Nanobody substitutions against a DUF7674 domain-containing protein

A largely helical site poses a particular chemical problem. Much of its backbone is already hydrogen bonded within the helices, so a binder mainly meets side chains, and here these were a mixture of charged, aromatic and aliphatic groups. Covering nonpolar surface is generally rewarding, but any polar group covered along with it loses its water and needs a new partner. The target was a DUF7674 domain-containing protein from the PVC group of bacteria, possibly just one domain of the full protein, and the binder was a 113-residue nanobody (VHH). All structures and binding outcomes described here were computational predictions, and none was measured.

Target sequence: MSAWRREALKRLPECKRTIEEVDNPMALWTELLGKCEEAYTTSKEDMIRRFYEFAWWCWKSQSDDVRTAVACAFYEHLPRNPKMRRDLPRRFGRETFEELREVFCYLLSLQEAAEFDREYLEAEREFVRRTWRRAD

Starting nanobody: DVQLQASGGGSVQAGGSLRLSCVASQNISSFKSMGWYRQVPGSQRERVALIVSGVLLYAGSVEGRFTISRDNAKNSIYLQMNNLKPEDSAVYYCRASNSGSYWGQGTQVTVSS

Predicted structure:
């Protein structure tokens, strides 16, 4: 069994049938995007968190196929879904966002990308500002 | 203060090939993203090919025909453009990015029918 299939089954047992039926990482992430969108629609926070954790595991993989799949079939599509777009600042830290920024923006026009980038950084700064105020 | 120097453009017949080069003035291994954009007069720049942390991304219109590559020892990235079409005619710009964005001056590619 491929490492990516084993890891997917471990992290996303709710998607077992889908994970077992796909033949490759690109097919996997094509299906998982839809499942993640369903999780947002039904507000399944724990499942949403595990989608992002598995996506990051895939992005850091040494396998080119696995990294390309999560970039092209998952990360690139997130800013085009309004619910997921608004949620991204909660899912990533600054370093992670900067590493994925160009992937997130790849399907956007340059104007749309600039707008997305500005919105993301402003939301992130507000989150950090609130956290530091509480520490005072 | 990062300077990017793009070269390798020119005129070719449709079906021909060109190889663009972009040399950085500083070590390119620290950039999170590097790649090529193109612009036709009157239009916005569009993405052609990127390297993001080792992942290669291509515009659909060039996939299978163009190949981006990187040589850290020469502080350079390249765009091999095969089977060129008239619609590939544009000024091609290289870009490098981390927390800021740096652009090359561009190199003209003209593809004749």
């Amino acid at each position: 069994m491929s490492a990516w299939r084993r890891e997917a089954l471990k992290r996303l047992p709710e998607c077992k049938r889908t994970i077992e039926e796909v033949d490759n990482p690109m097919a996997l992430w094509t299906e998982l995007l839809g499942k993640c969108e369903e999780a947002y629609t039904t507000s399944k926070e724990d499942m949403i968190r595990r989608f992002y954790e598995f996506a990051w595991w895939c992005w850091k993989s040494q396998s080119d196929d696995v990294r390309t799949a999560v970039a092209c079939a998952f990360y690139e599509h997130l800013p085009r879904n309004p619910k997921m777009r608004r949620d991204l600042p909660r899912r990533f830290g600054r370093e992670t966002f900067e590493e994925l920024r160009e992937v997130f923006c790849y399907l956007l026009s340059l104007q749309e990308a600039a707008e997305f980038d500005r919105e993301y950084l402003e939301a992130e700064r507000e989150f950090v500002r609130r956290t530091w105020r509480r520490a005072d | 203060d990062v300077q990017l120097q793009a070269s390798g453009g020119g005129s070719v017949q449709a079906g021909g090939s060109l190889r663009l080069s972009c040399v950085a003035s500083q070590n390119i291994s620290s950039f999170k993203s590097m790649g090529w954009y193109r612009q036709v007069p009157g239009s916005q720049r569009e993405r052609v090919a990127l390297i993001v942390s080792g992942v290669l991304l291509y515009a659909g219109s060039v996939e299978g025909r163009f190949t981006i590559s990187r040589d850290n020892a020469k502080n350079s990235i390249y765009l091999q453009m095969n089977n060129l079409k008239p619609e590939d005619s544009a000024v091609y710009y290289c870009r490098a990015s981390n927390s800021g964005s740096y652009w090359g001056q561009g190199t003209q590619v003209t593809v004749s029918s």

Residues are numbered sequentially along each chain, without an antibody numbering scheme. A script chose the substitutions, and each variant was built on and compared with the incumbent, meaning the best design up to that point. The starting nanobody was the first incumbent. It could not be placed on the target with confidence, so it offered no dependable contacts for comparison.

The L57I substitution, in the binder's CDR2, was computed to be unfavorable. Isoleucine has the same size and nonpolar character as leucine but branches closer to the backbone, so this was a change of shape alone. The placement of the binder was uncertain with either residue, which left no contact to account for the decline. Leu57 was retained.

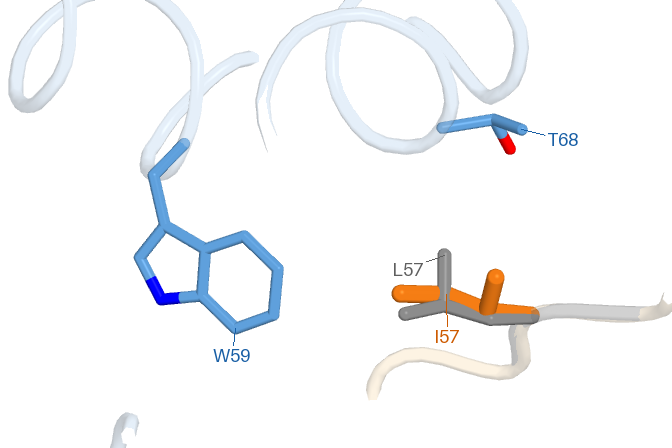
L57I near target Trp59 and Thr68, with the old binder laid onto the new pose; in the close-ups the old side chain is gray, the new one orange and the target's residues blue. Here and below, any dashes link polar atoms that lie close in one sampled model; the text goes by what most predictions agree on, which may be fewer bonds.

A variant combining S33V in CDR1 with L57A in CDR2 was also computed to be unfavorable. It exchanged a small hydroxyl side chain for a branched hydrocarbon at one position and trimmed a leucine to a methyl group at the other. No reliable binding mode emerged, and the loss could not be assigned to either substitution. Both were discarded.

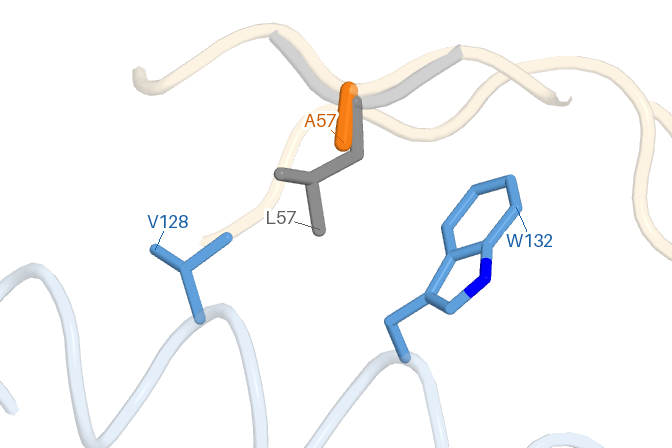
L57A near target Val128 and Trp132, with the old binder laid onto the new pose.

For V52L, in CDR2, the computed effect was unfavorable. Leucine reaches one carbon further than valine and can fill a deeper hollow if one is available. The complex remained poorly defined, however, so there was no telling whether the longer side chain had crowded anything. The incumbent kept Val52.

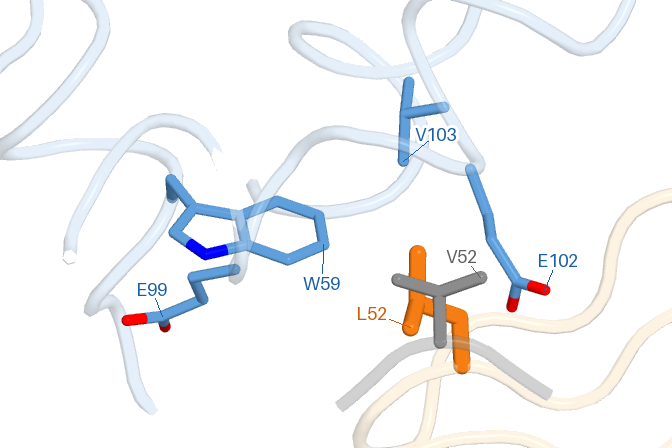
V52L with target Trp59, Glu99, Glu102 and Val103.

S33R, in CDR1, was computed to be unfavorable as well. Arginine brought a long, positively charged side chain to a target with many glutamates, yet the model settled on no particular arrangement and no salt bridge could be identified. Simply adding an opposite charge was evidently not enough at this position, and Ser33 stayed.

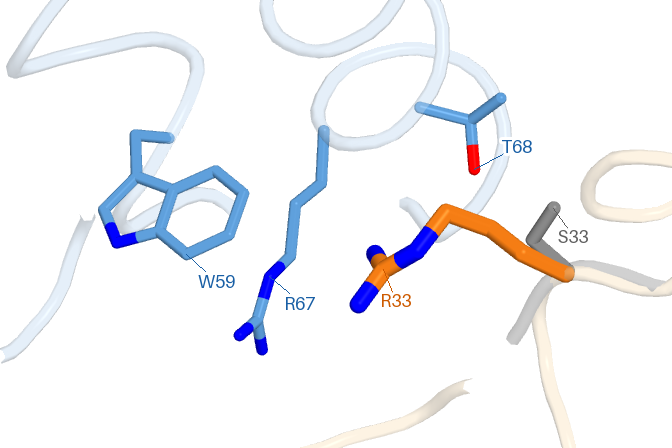
S33R near target Trp59, Arg67 and Thr68, with the old binder laid onto the new pose.

Pairing S33N in CDR1 with Y58E in CDR2 gave a variant that was computed to be unfavorable. Asparagine kept position 33 polar while enlarging it, and glutamate replaced an aromatic ring with a negative charge. Neither had a trustworthy contact to examine, and their effects could not be separated in this variant. The starting design remained the incumbent.

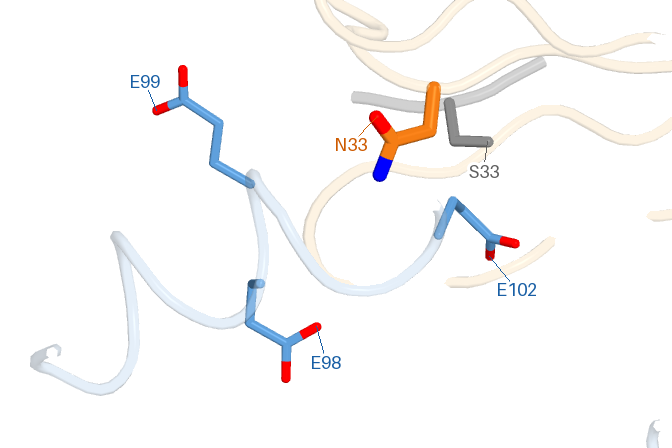
S33N with target Glu98, Glu99 and Glu102.

Y58E on its own was computed to be unfavorable, which showed that this substitution could do harm without S33N. A carboxylate is costly to remove from water and may be repelled by acidic groups on a target. That was only a possible explanation, since the binder's orientation was unresolved both before and after. The glutamate was not carried forward.

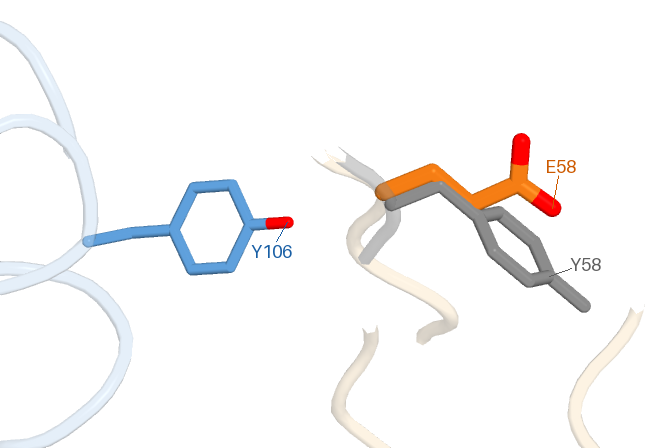
Y58E with target Tyr106.

S97K, in CDR3, was computed to be about neutral. The lysine added length and a positive charge where there had been a short hydroxyl side chain, but the docking was as indefinite as before. With nothing gained, the incumbent kept Ser97.

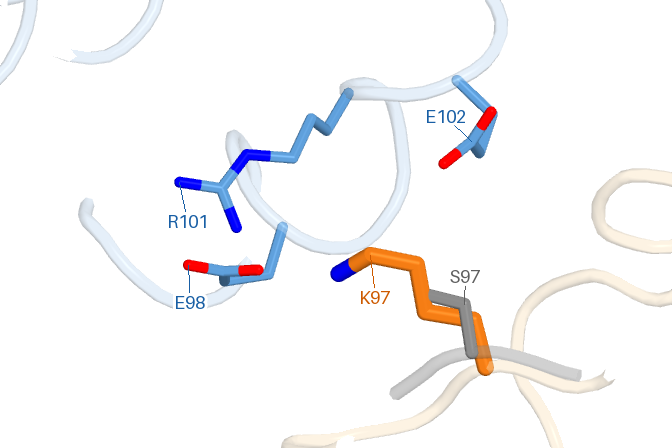
S97K with target Glu98, Arg101 and Glu102.

The computed outcome of Y58V was likewise essentially unchanged. Where the binder's Tyr58 had had no dependable placement, Val58 made a glancing contact with the target's Tyr106. Taken with Y58E, this suggested that the starting design could spare the aromatic ring and that the trouble with glutamate may have been its charge. Tyr58 was nevertheless retained, since valine offered no advantage.

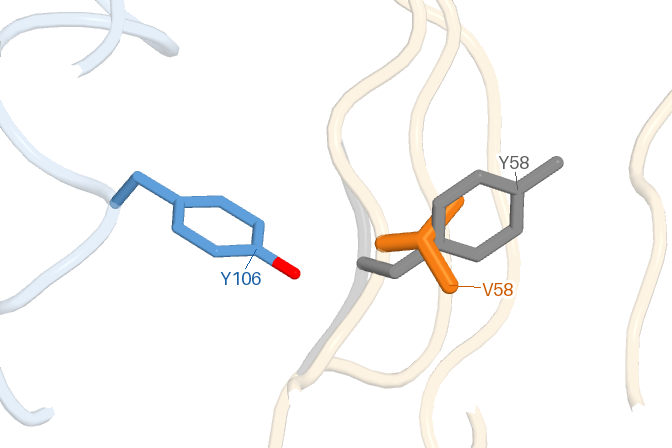
Y58V with target Tyr106.

The variant carrying L57R in CDR2 and N98G in CDR3 was computed to be favorable. Both positions now had defined contacts where the starting design had been unresolved. The binder's Arg57 lay against the target's Cys72 and Tyr106 and formed a salt bridge with its Glu76, while the backbone of binder Gly98 hydrogen bonded to target Arg101. Arginine plausibly suited this spot because its hydrocarbon stem could cover nonpolar surface while its charged tip reached a carboxylate, something leucine, isoleucine and alanine cannot do. Glycine may have let CDR3 bring its backbone closer to the target. Neither substitution was tested alone, so the gain belonged to the pair, and both entered the new incumbent.

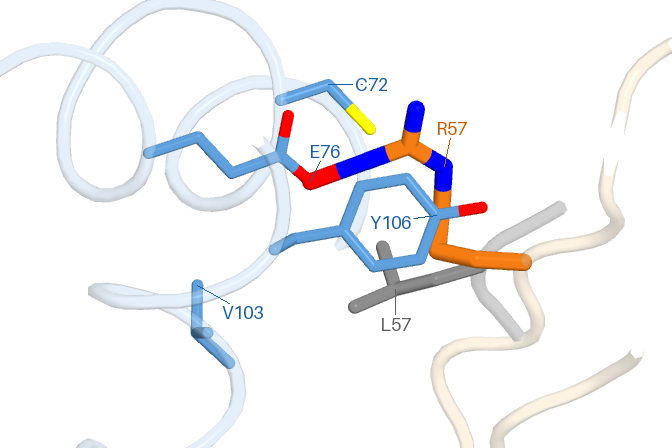
L57R with target Cys72, Glu76, Val103 and Tyr106.

S97W together with G98N, both in CDR3, was computed to be unfavorable. In the incumbent, Ser97 had rested against the target's Glu102 and hydrogen bonded to it, and Gly98 had made its backbone hydrogen bond to target Arg101. With a bulky indole at 97 and the original asparagine restored at 98, the binder could no longer be positioned reliably. A loop that approached the helix this closely may have had little room for larger residues, although either substitution could have been responsible. Ser97 and Gly98 were kept.

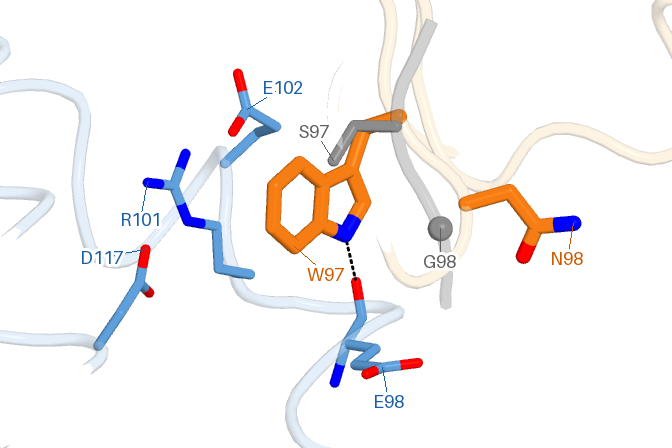
S97W and G98N with target Glu98, Arg101, Glu102 and Asp117.

R95Y, at the base of CDR3, was computed to be strongly unfavorable. The binder's Arg95 had formed a salt bridge with the target's Glu102, and with tyrosine in its place the predicted complex lost its definition. Tyrosine can donate a hydrogen bond, but it is neutral and much less flexible than arginine. The size of the loss suggested that Glu102 needed a countercharge when covered by the binder. Arg95 remained in place.

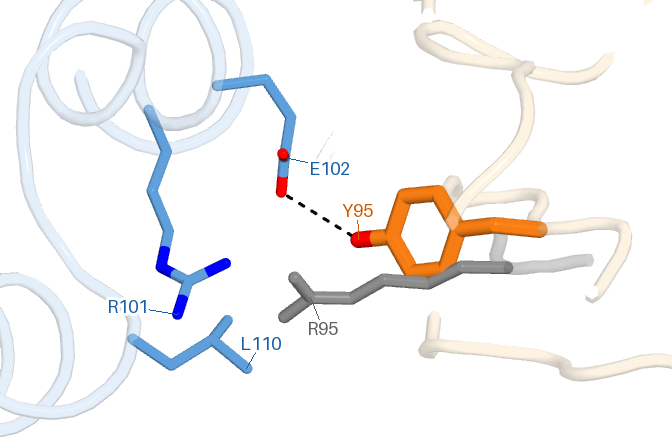
R95Y with target Arg101, Glu102 and Leu110.

The effect of A59F, in CDR2, was computed to be unfavorable. The binder's Ala59 had only grazed the target's Tyr106. A phenyl ring might in principle have extended that into aromatic packing, but the variant had no dependable binding mode. The ring may have been too large for the space or disturbed its neighbors in the binder, and the incumbent kept the alanine.

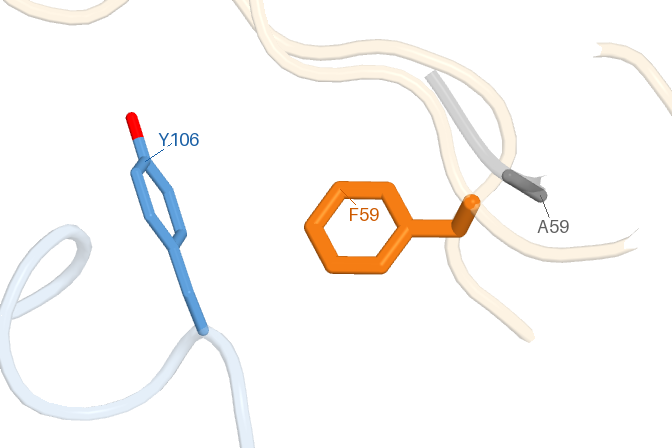
A59F with target Tyr106.

V55Q, also in CDR2, was computed to be unfavorable by a large margin. The binder's Val55 had nestled against the target's Trp59, Arg67 and Thr68, whereas the glutamine variant could not be docked with any certainty. An indole ring, an arginine stem and a threonine methyl group can together offer a good deal of nonpolar surface. Such a patch probably suited a compact hydrocarbon much better than a longer side chain ending in a polar amide. Val55 was preserved.

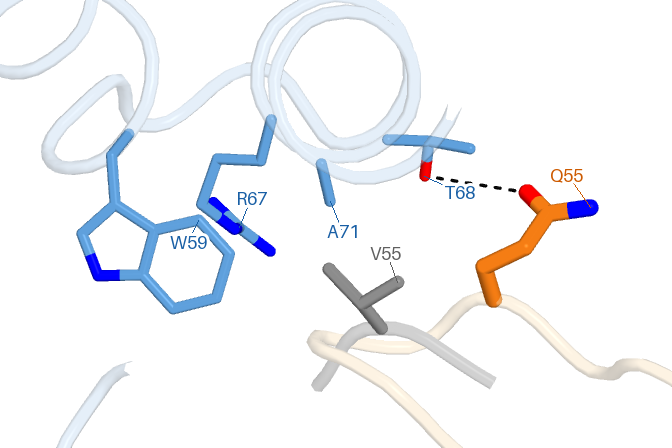
V55Q with target Trp59, Arg67, Thr68 and Ala71.

S53N, in the same loop, was computed to be strongly favorable. The binder's Ser53 had lain against the target's Trp59 and hydrogen bonded to its Glu99. Asn53 kept the packing on Trp59, gave up the bond to Glu99, and gained a hydrogen bond to the backbone of Trp59 along with one from its own backbone to target Arg67. Elsewhere, the binder's framework Arg47 lost a hydrogen bond to the backbone of target Tyr106. The slightly longer amide apparently reached a partner that serine could not, and a bond to a relatively fixed backbone may have anchored the loop better than one to a mobile glutamate. This variant became the incumbent.

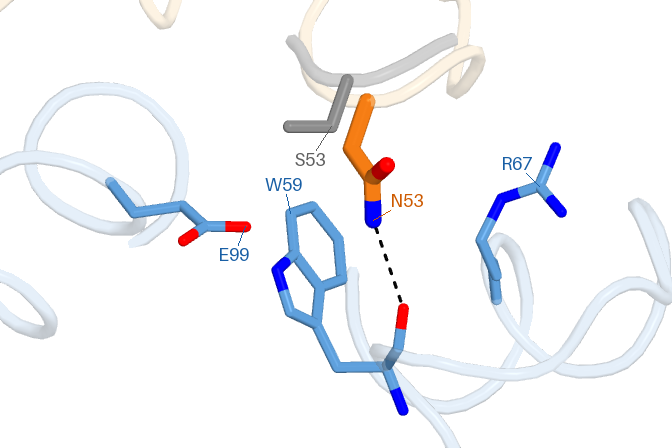
S53N with target Trp59, Arg67 and Glu99.

M34G, in CDR1, was computed to be favorable. Neither Met34 nor Gly34 made a persistent contact with the target, so the contacts did not explain the gain. This position usually points into the core of a nanobody, and removing its side chain may have let nearby interface residues adjust. It could also have weakened the fold, which a predicted gain in binding would not rule out. Gly34 was carried into the new incumbent.

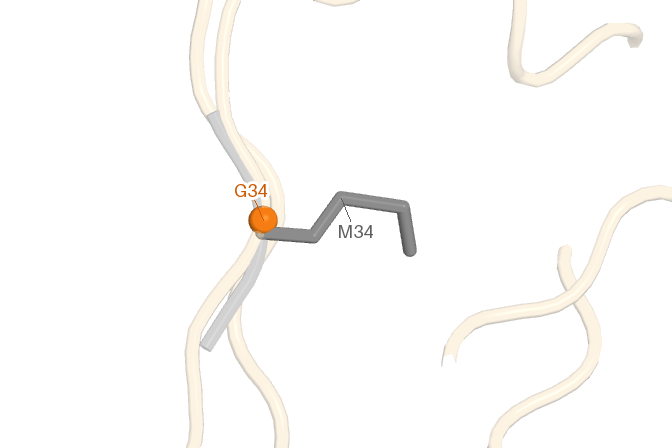
M34G, with no target residue close enough to be drawn.

G98R, in CDR3, was computed to be unfavorable. The backbone hydrogen bond from the binder's Gly98 to the target's Arg101 disappeared, and Arg98 merely brushed target Glu98 and Arg101. The salt bridge between binder Lys32 and target Glu95 was lost too. A large cation beside Arg101 may have been repelled, or the loop may have needed glycine's small size and backbone freedom. The latter reading also fitted the earlier variant that restored Asn98. The incumbent kept Gly98.

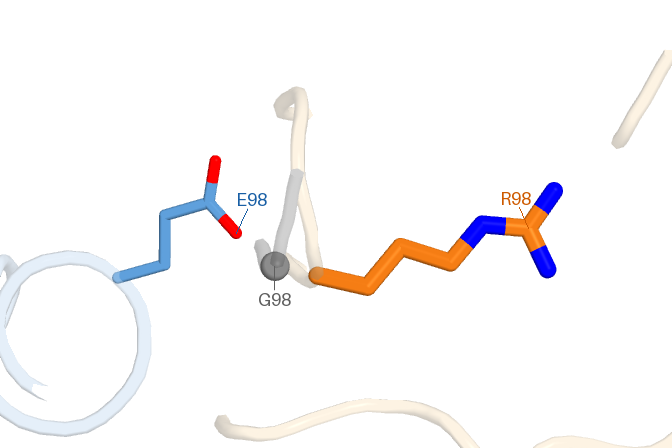
G98R with target Glu98.

The best design overall carried M34G, S53N, L57R and N98G. It was computed to be far more favorable than the starting nanobody, and its interface was predicted with confidence.

Final nanobody: DVQLQASGGGSVQAGGSLRLSCVASQNISSFKSGGWYRQVPGSQRERVALIVNGVLRYAGSVEGRFTISRDNAKNSIYLQMNNLKPEDSAVYYCRASGSGSYWGQGTQVTVSS

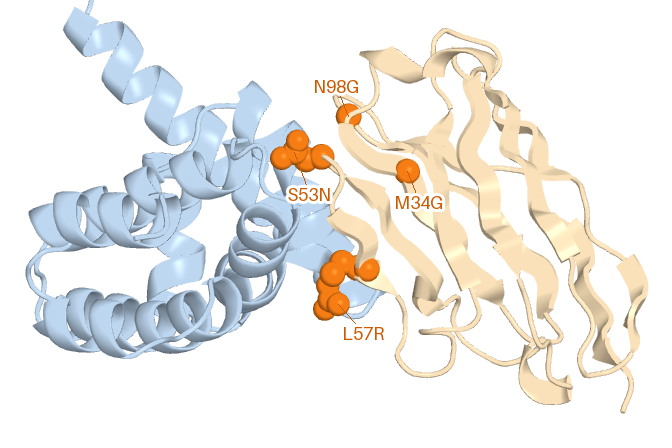
The whole final complex, with the target pale blue, the binder pale orange and the side chains that differ from the start as orange spheres.

Taken together, the predictions favored a binder that held the target's Trp59 patch with CDR2 and gave the target's Glu102 polar partners. On Trp59, they favored compact nonpolar residues at binder positions 52 and 55 and a short amide, Asn53, that could bond to the target backbone. At Glu102, they favored the positive charge of binder Arg95, accompanied by hydrogen bonds from Ser97 and framework Tyr37. Binder Arg57 linked the surface of target Cys72 and Tyr106 to the charge of Glu76, and glycine at 98 left the CDR3 backbone free to meet target Arg101.

Other modelled contacts extended this interface, though their individual worth was not established. Binder Lys32 paired with target Glu95, Leu50 covered Glu102 and Tyr106, and the backbone of Tyr58 bonded to Tyr106. From the framework, Tyr37 and Arg45 lay against target Leu110, and Arg47 bonded to the backbone of Cys105 and Leu108. The predictions weighed most heavily against replacing binder Arg95 with a neutral aromatic or Val55 with a longer polar residue. They also disfavored bulk at binder positions 59 and 98 and, on weaker evidence from the unresolved starting design, larger residues at 33 and 52 or a negative charge at 58.